# Changing a nanobody's side chains against a V-type ATPase subunit

A lysine stands at the edge of a hydrophobic patch, offering a positive charge beside a stretch of leucines, isoleucines and valines. This mostly helical site belongs to the target, a V-type ATPase 116 kDa subunit family protein from Micromonospora, of which the sequence below may be a single domain.

Target: MEEIAFPVLVGAALVEGVKFTYSQLGLFLERRRLSRQGEQPSTPEDLEIPSSIEVNGPLQLRDDVVEQHESEIQILHSLLRVSQNYENLDGREPQLRIVLGKAKSILDAVYGQEFRFGNGDDATFKVQNRLEDVHGKAVGADMGVINHGGHAEVDNQVLRVHESGEFTGARIDRVG

Starting nanobody: EVQLVESGGGLVQAGGSLRLSCVASGITGGLIFMAWYRQPPGNERDWVATIFQTITDYADSVKGRFTVSRDNAKNTLYLQMNSLEPEDTATYYCWDLDRRIWGQGTLVTVSS

In silico complex, binder last:
């Protein structure tokens, strides 16, 4: 199973990403319904994008990509709908992130652009540490995975590391 | 090679029940993102139900009457269909989202 790890998306930012993505998948399904009826759907004039979501280029909805992925869109739209009933995510956050990640991949493909959830600040992990005396083992930042396009900034200010101490500025298991 | 095989279809009277099965063969890693679709005679395939881990959802037309479930030990997806109506007559298919494969279908006919 492919998993897409977002930078720390919590609370409102995650909810906004889910709502936006759910709305877009709904639009795609409606466009498919109209097309099957022989109608030409209107091109949306301006896409309303929440402030927590960024794109770096023109958006052009590709109906051929929607058609190619219609079955997946139906499933993911259903799962996002159910997931929106969870206030504070109630322990289902990992499942929701998987669904959102798969749906976002389709969203990016349909528009030919990468949507970045959680605005620029949420896409960058910023860690500040100020330590005076280190006697044991200390790690300034321990990061599992930095996804493609993610950034990390670690600023450590350590005055003294004693003979029994050890300080590691940052540890990253995997980038990409 | 991974294959999905549906079974359990047949002729049933309105108001009756059927349980459909979708057995996966050649699979490792289980049935994670699964759905049931149906194709009424002369019509396009319609979504029926979705299951992902513990999350399920249903088309409005079957909500309350159909239940999707899964048995990981048997690599089998189920669709319990109760209170069947003639409008439920269709060929029922299972779909694996991650593997992008359909089963071959099983015919359900609901007579008045």
């Amino acid at each position: 199973m492919e998993e897409i790890a977002f930078p720390v998306l919590v609370g409102a930012a995650l909810v906004e990403g889910v709502k936006f993505t759910y709305s877009q998948l709904g639009l795609f399904l409606e466009r498919r319904r109209l097309s099957r009826q022989g109608e030409q759907p209107s091109t949306p004039e301006d896409l309303e994008i929440p402030s927590s979501i960024e794109v770096n280029g023109p958006l052009q909805l590709r109906d051929d990509v929607v058609e190619q992925h219609e079955s997946e869109i139906q499933i993911l739209h259903s799962l996002l709908r159910v997931s929106q009933n969870y206030e504070n995510l109630d322990g289902r956050e990992p499942q929701l992130r998987i669904v959102l990640g798969k749906a976002k991949s389709i969203l990016d493909a349909v528009y030919g652009q990468e949507f970045r959830f959680g605005n620029g600040d949420d896409a960058t992990f910023k860690v500040q540490n100020r330590l005076e005396d280190v006697h044991g083992k200390a790690v300034g930042a321990d990061m599992g995975v930095i996804n493609h396009g993610g950034h990390a900034e670690v600023d450590n200010q350590v005055l003294r590391v004693h003979e029994s101490g050890e300080f590691t500025g940052a540890r990253i298991d995997r980038v990409g | 090679e991974v294959q999905l095989v549906e079974s359990g279809g047949g002729l049933v009277q309105a108001g009756g029940s059927l349980r459909l099965s979708c057995v996966a063969s050649g699979i490792t890693g289980g049935l994670i993102f699964m759905a049931w679709y149906r194709q009424p005679p002369g019509n396009e395939r319609d979504w029926v139900a979705t299951i992902f881990q513990t999350i399920t959802d249903y088309a409005d037309s079957v909500k309350g009457r159909f239940t999707v479930s899964r048995d990981n030990a048997k690599n089998t997806l189920y669709l319990q269909m109760n209170s069947l109506e003639p409008e439920d007559t269709a060929t029922y298919y299972c779909w694996d989202l991650d593997r992008r494969i359909w089963g071959q279908g099983t015919l359900v006919t609901v007579s008045s």

All structures and binding outcomes here are predictions, with no measurements behind them. Each mutant was built on the current lead and compared with it. Residues are numbered sequentially along each chain, not by an antibody scheme.

## I55R

The predicted effect of I55R on binding was negative. In the binder's CDR2, I55 had rested against target L79, V82, R92 and Q95. Arginine kept V82, hydrogen-bonded to target S83 and formed a salt bridge with target E93. These polar gains apparently did not repay the lost packing, so isoleucine stayed.

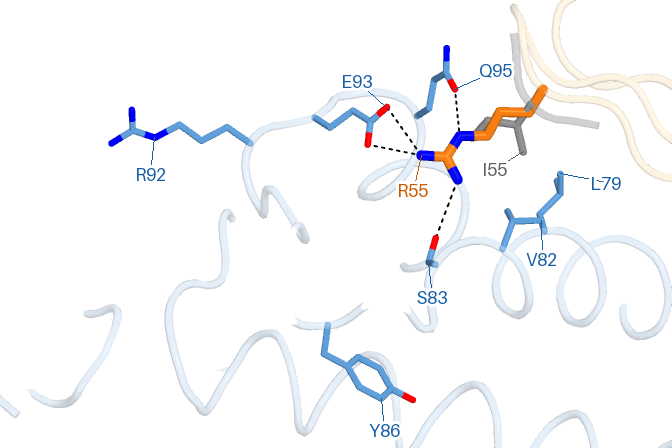
I55R, with the old side chain gray, the new one orange, and target residues including L79, V82, S83 and E93 blue. The close-ups each come from a single predicted structure, whose polar contacts are dashed; the text follows the consensus of the predictions, so the two can differ.

## T56I

The takeaway for T56I was that predicted binding held steady. Threonine and isoleucine alike only grazed target V82, so the extra hydrophobic surface at this CDR2 position probably had little to cover. The change was dropped.

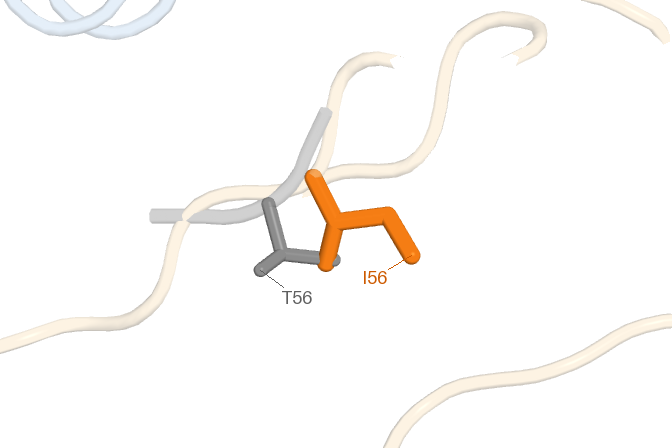
T56I, with no target residue near enough to draw.

## L97A

For L97A, the computed call was better binding. In CDR3, L97 had lain against target E72, I75 and L76, whereas alanine scarcely reached I75. Binder A35 also lost its packing against target I75, and binder Q53 its hydrogen bond to target Q95.

Lost contacts do not explain a gain, though leucine may have crowded the helix. L97A became the current lead.

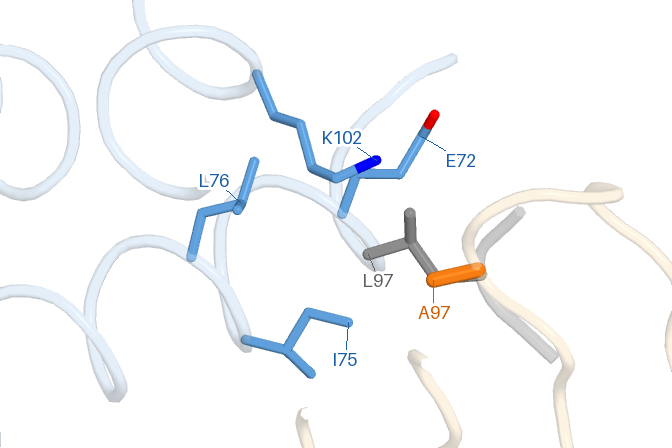
L97A beside target E72, I75, L76 and K102.

## F33K + Q53Y

The effect of F33K + Q53Y on modelled binding was strongly negative. F33 in CDR1 had covered target I75, L76, L79 and K102, while Q53 in CDR2 had leaned on target Q95. The mutant could not be placed reliably.

A lysine amid hydrophobic residues and near target K102 was plausibly costly, but its effect could not be separated from the tyrosine's. Neither was kept.

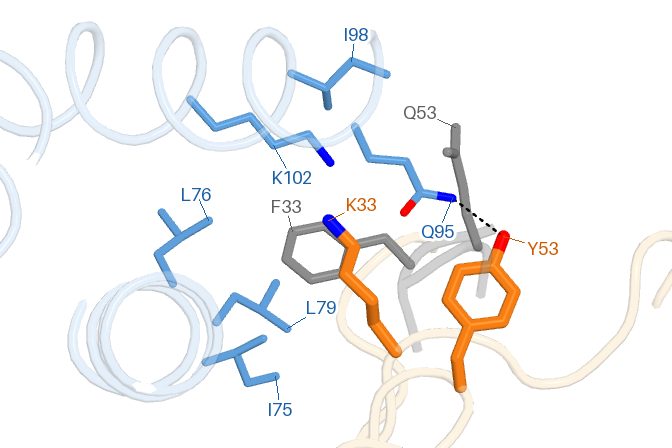
F33K + Q53Y with target I75, L76, L79, Q95, I98 and K102.

## F33L + I55M

The takeaway for F33L + I55M was that predicted binding improved. At binder position 33, leucine retained target I75 and K102 but gave up L76 and L79. At position 55, methionine met target L79, V82 and Q95, as isoleucine had.

Both positions stayed hydrophobic, and a smaller or more flexible side chain may have settled more easily against the helices. Neither change could be credited alone, and both joined L97A in the current lead.

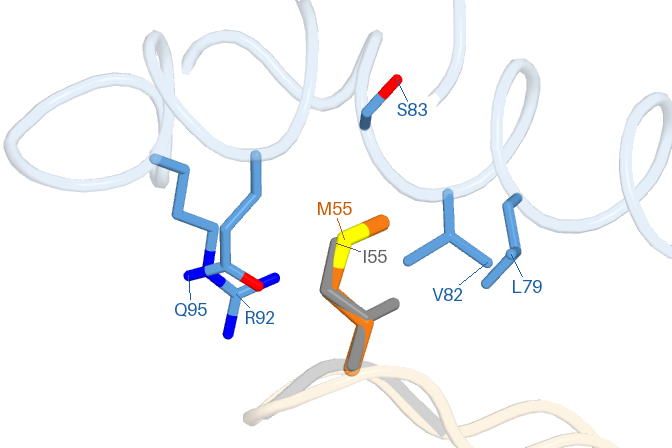
I55M near target L79, V82 and Q95, with the old binder laid onto the new pose.

## I32V

For I32V, the call was no real difference in predicted binding. Neither side chain at this CDR1 position held a lasting target contact. Elsewhere, binder W47 gained packing against target Q74, while binder M55 lost target V82. Isoleucine was retained.

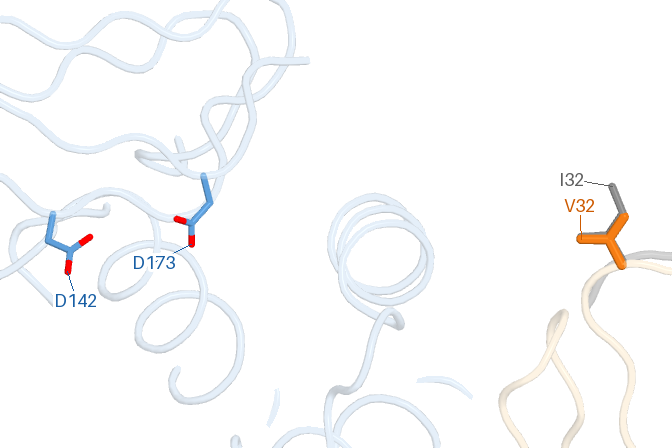
I32V with target D142 and D173.

## A35G

The computed effect of A35G on binding was neutral. Alanine and glycine at this CDR1 position both just brushed target I75. Hydrogen bonds shifted in what may have been an even trade: binder T50 and Q53 gained them to target S78 and Q95, respectively, while binder Y37 and T54 lost theirs to target Q74 and Q95. Alanine stayed.

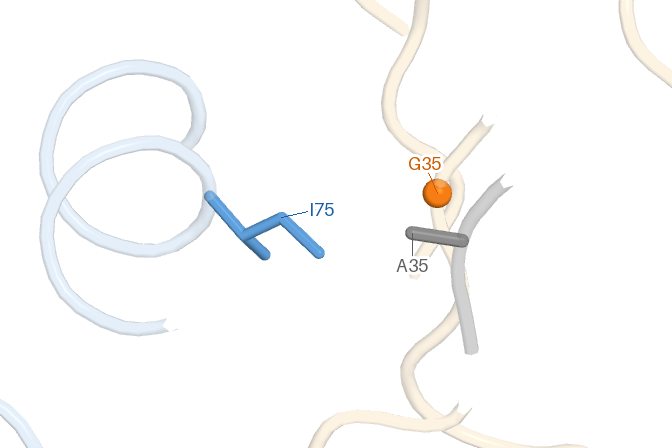
A35G beside target I75.

## G29S + T50D

The takeaway for G29S + T50D was that predicted binding deteriorated sharply. Position 29 in CDR1 had no stable contact before or after. In CDR2, T50 had sat against target I75 and L79, but aspartate instead paired with target K102, and the nanobody adopted a different pose.

The hydrophobic patch probably disfavored a buried charge, although T50D was not tested alone. Both changes were discarded.

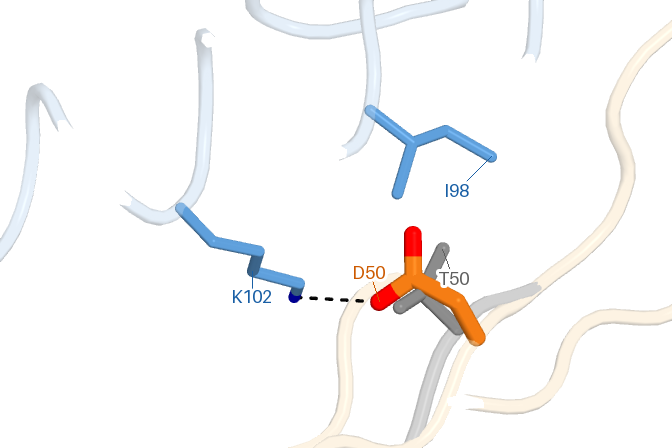
T50D near target I98 and K102, with the old binder laid onto the new pose.

## T54D

For T54D, the modelled call was better binding. T54 in CDR2 had hydrogen-bonded to target Q95. Aspartate preserved that bond and added a salt bridge to target R92, while binder Q53 regained its hydrogen bond to Q95.

Here the acid met polar and positively charged partners, which likely explained the benefit. T54D was carried forward with F33L, I55M and L97A.

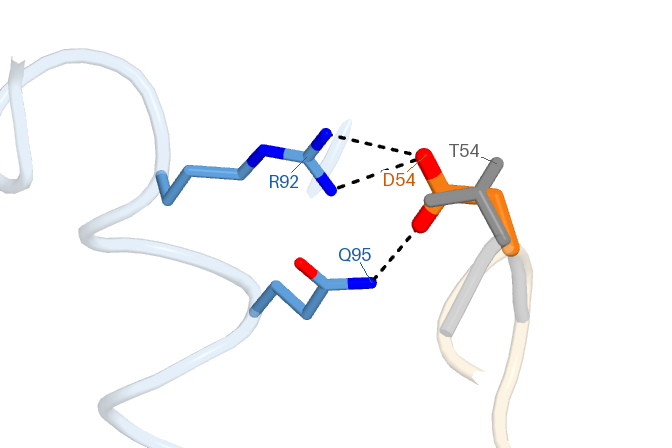
T54D beside target R92 and Q95.

## D98V

The predicted effect of D98V on binding was neutral. This CDR3 change exchanged a salt bridge with target K102 for packing against target I98. Binder I32 picked up target Q95, and binder L33 reached target L76 and V99.

In return, binder T50 lost target L79, binder F52 lost target I98, and binder D54 lost its bridge to target R92. Gains and losses seemed to cancel, and aspartate stayed.

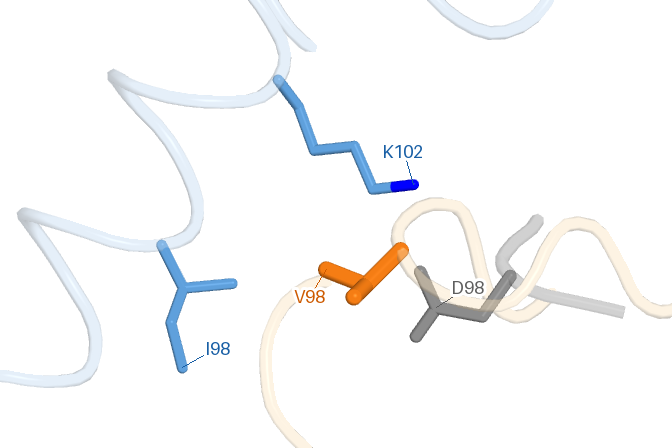
D98V beside target I98 and K102.

## M55Y

The takeaway for M55Y was that modelled binding deteriorated greatly. Binder M55 had nestled among target L79, V82, S83, Y86 and Q95, but with tyrosine no dependable pose emerged. A rigid ring with a polar tip may not have fitted a space that accepted isoleucine and methionine. The current lead kept M55.

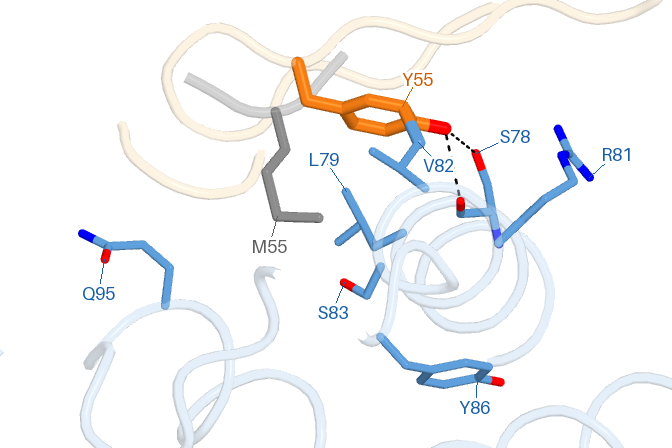
M55Y with target residues including L79, V82, S83, Y86 and Q95.

## I32V + D98V

For I32V + D98V, the computed call was much worse binding. Binder position 32 still made no lasting contact, while V98 gave up the salt bridge to target K102 and only skimmed that residue and target E2. Binder W102 gained packing against target S71, and binder D54 lost its bridge to target R92.

Each change had been neutral alone, though I32V was tested on an earlier lead. This time the packing gained with D98V alone did not appear, perhaps leaving the lost bridges uncompensated. The pair was rejected.

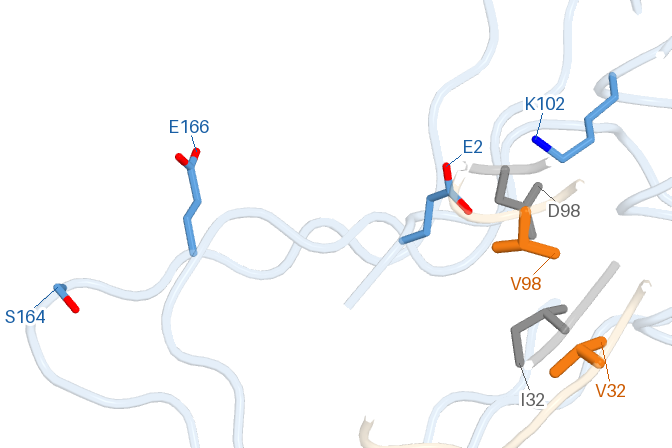
I32V + D98V with target E2, K102, S164 and E166.

## R100T

The effect of R100T on predicted binding was neutral. In CDR3, R100 had formed a salt bridge with target E72 and hydrogen bonds to target H69 and the Q68 backbone. Threonine held none of these, so the contacts did not explain the tolerance. Arginine remained.

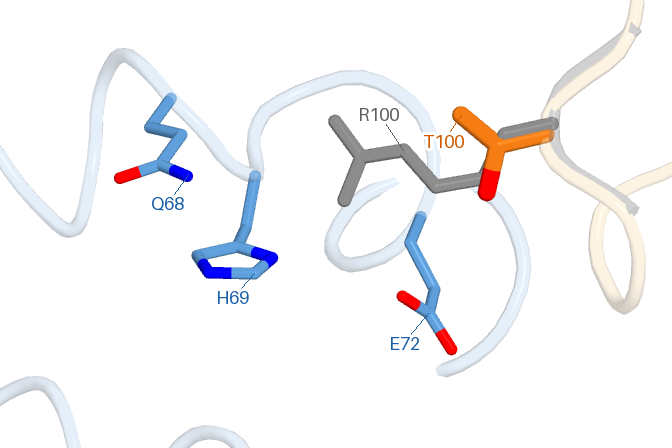
R100T beside target Q68, H69 and E72.

## A35I

The takeaway for A35I was that predicted binding fell steeply. Binder A35 had only brushed target I75, and the isoleucine mutant had no trustworthy placement. Since glycine had been tolerated, the likely problem was too little room for a branched side chain. Alanine was kept.

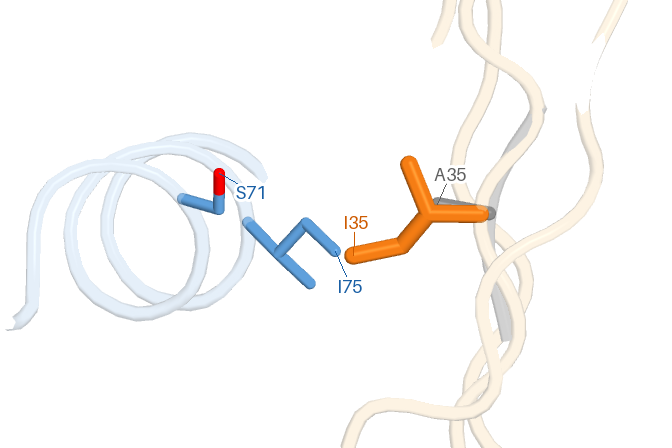
A35I near target S71 and I75, with the mutant laid onto the earlier design's pose.

## I32L

For I32L, the call was essentially unchanged binding in the model. Leucine, like isoleucine, found no steady target partner from this CDR1 position, which probably made the swap unimportant. The current lead stood.

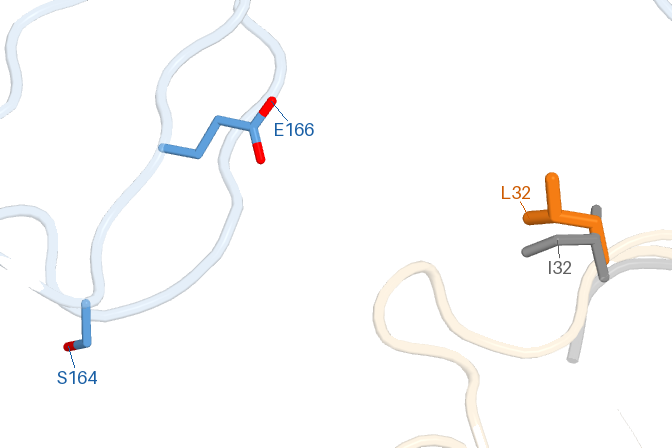
I32L with target S164 and E166.

## The resulting design

The best design carried F33L + T54D + I55M + L97A. It had a confidently modelled interface and was predicted to bind far better than the starting nanobody.

Final sequence: EVQLVESGGGLVQAGGSLRLSCVASGITGGLILMAWYRQPPGNERDWVATIFQDMTDYADSVKGRFTVSRDNAKNTLYLQMNSLEPEDTATYYCWDADRRIWGQGTLVTVSS

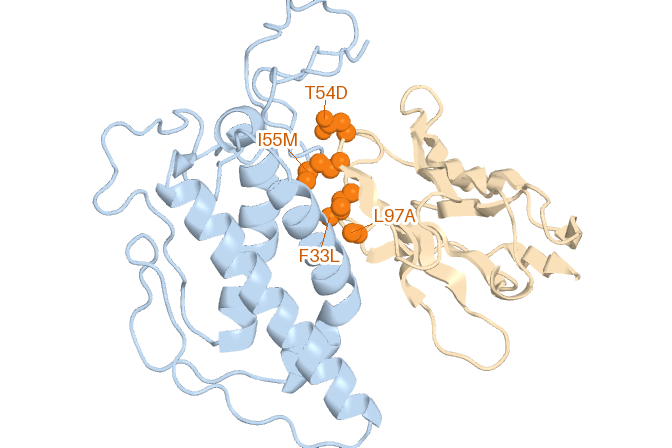
The final complex, with the target pale blue, the binder pale orange and the changed side chains as orange spheres.

## What this target wants from a binder

The predictions favored a hydrophobic center with polar edges. Binder L33, T50 and W95 covered target I75, while binder F52 lay against target L79, I98 and V99, and binder M55 reached target L79, V82 and Y86. Nonpolar, nonaromatic side chains suited binder positions 33 and 55 together, and small ones suited 35 and 97.

Around that center, binder D54, D57 and D98 paired with target R92, R81 and K102, respectively, with the clearest support for an acid at 54. The binder's framework residues Y37 and W47 added contacts along the target helix from S71 to S78. Binder positions 32, 56 and 100 tolerated the single changes tried.

The predictions argued against arginine or tyrosine at binder position 55 and extra bulk at 35. Less directly, they disfavored charge at 33 or 50, facing the hydrophobic patch. They also disfavored pairing I32V with D98V, even though each looked harmless alone.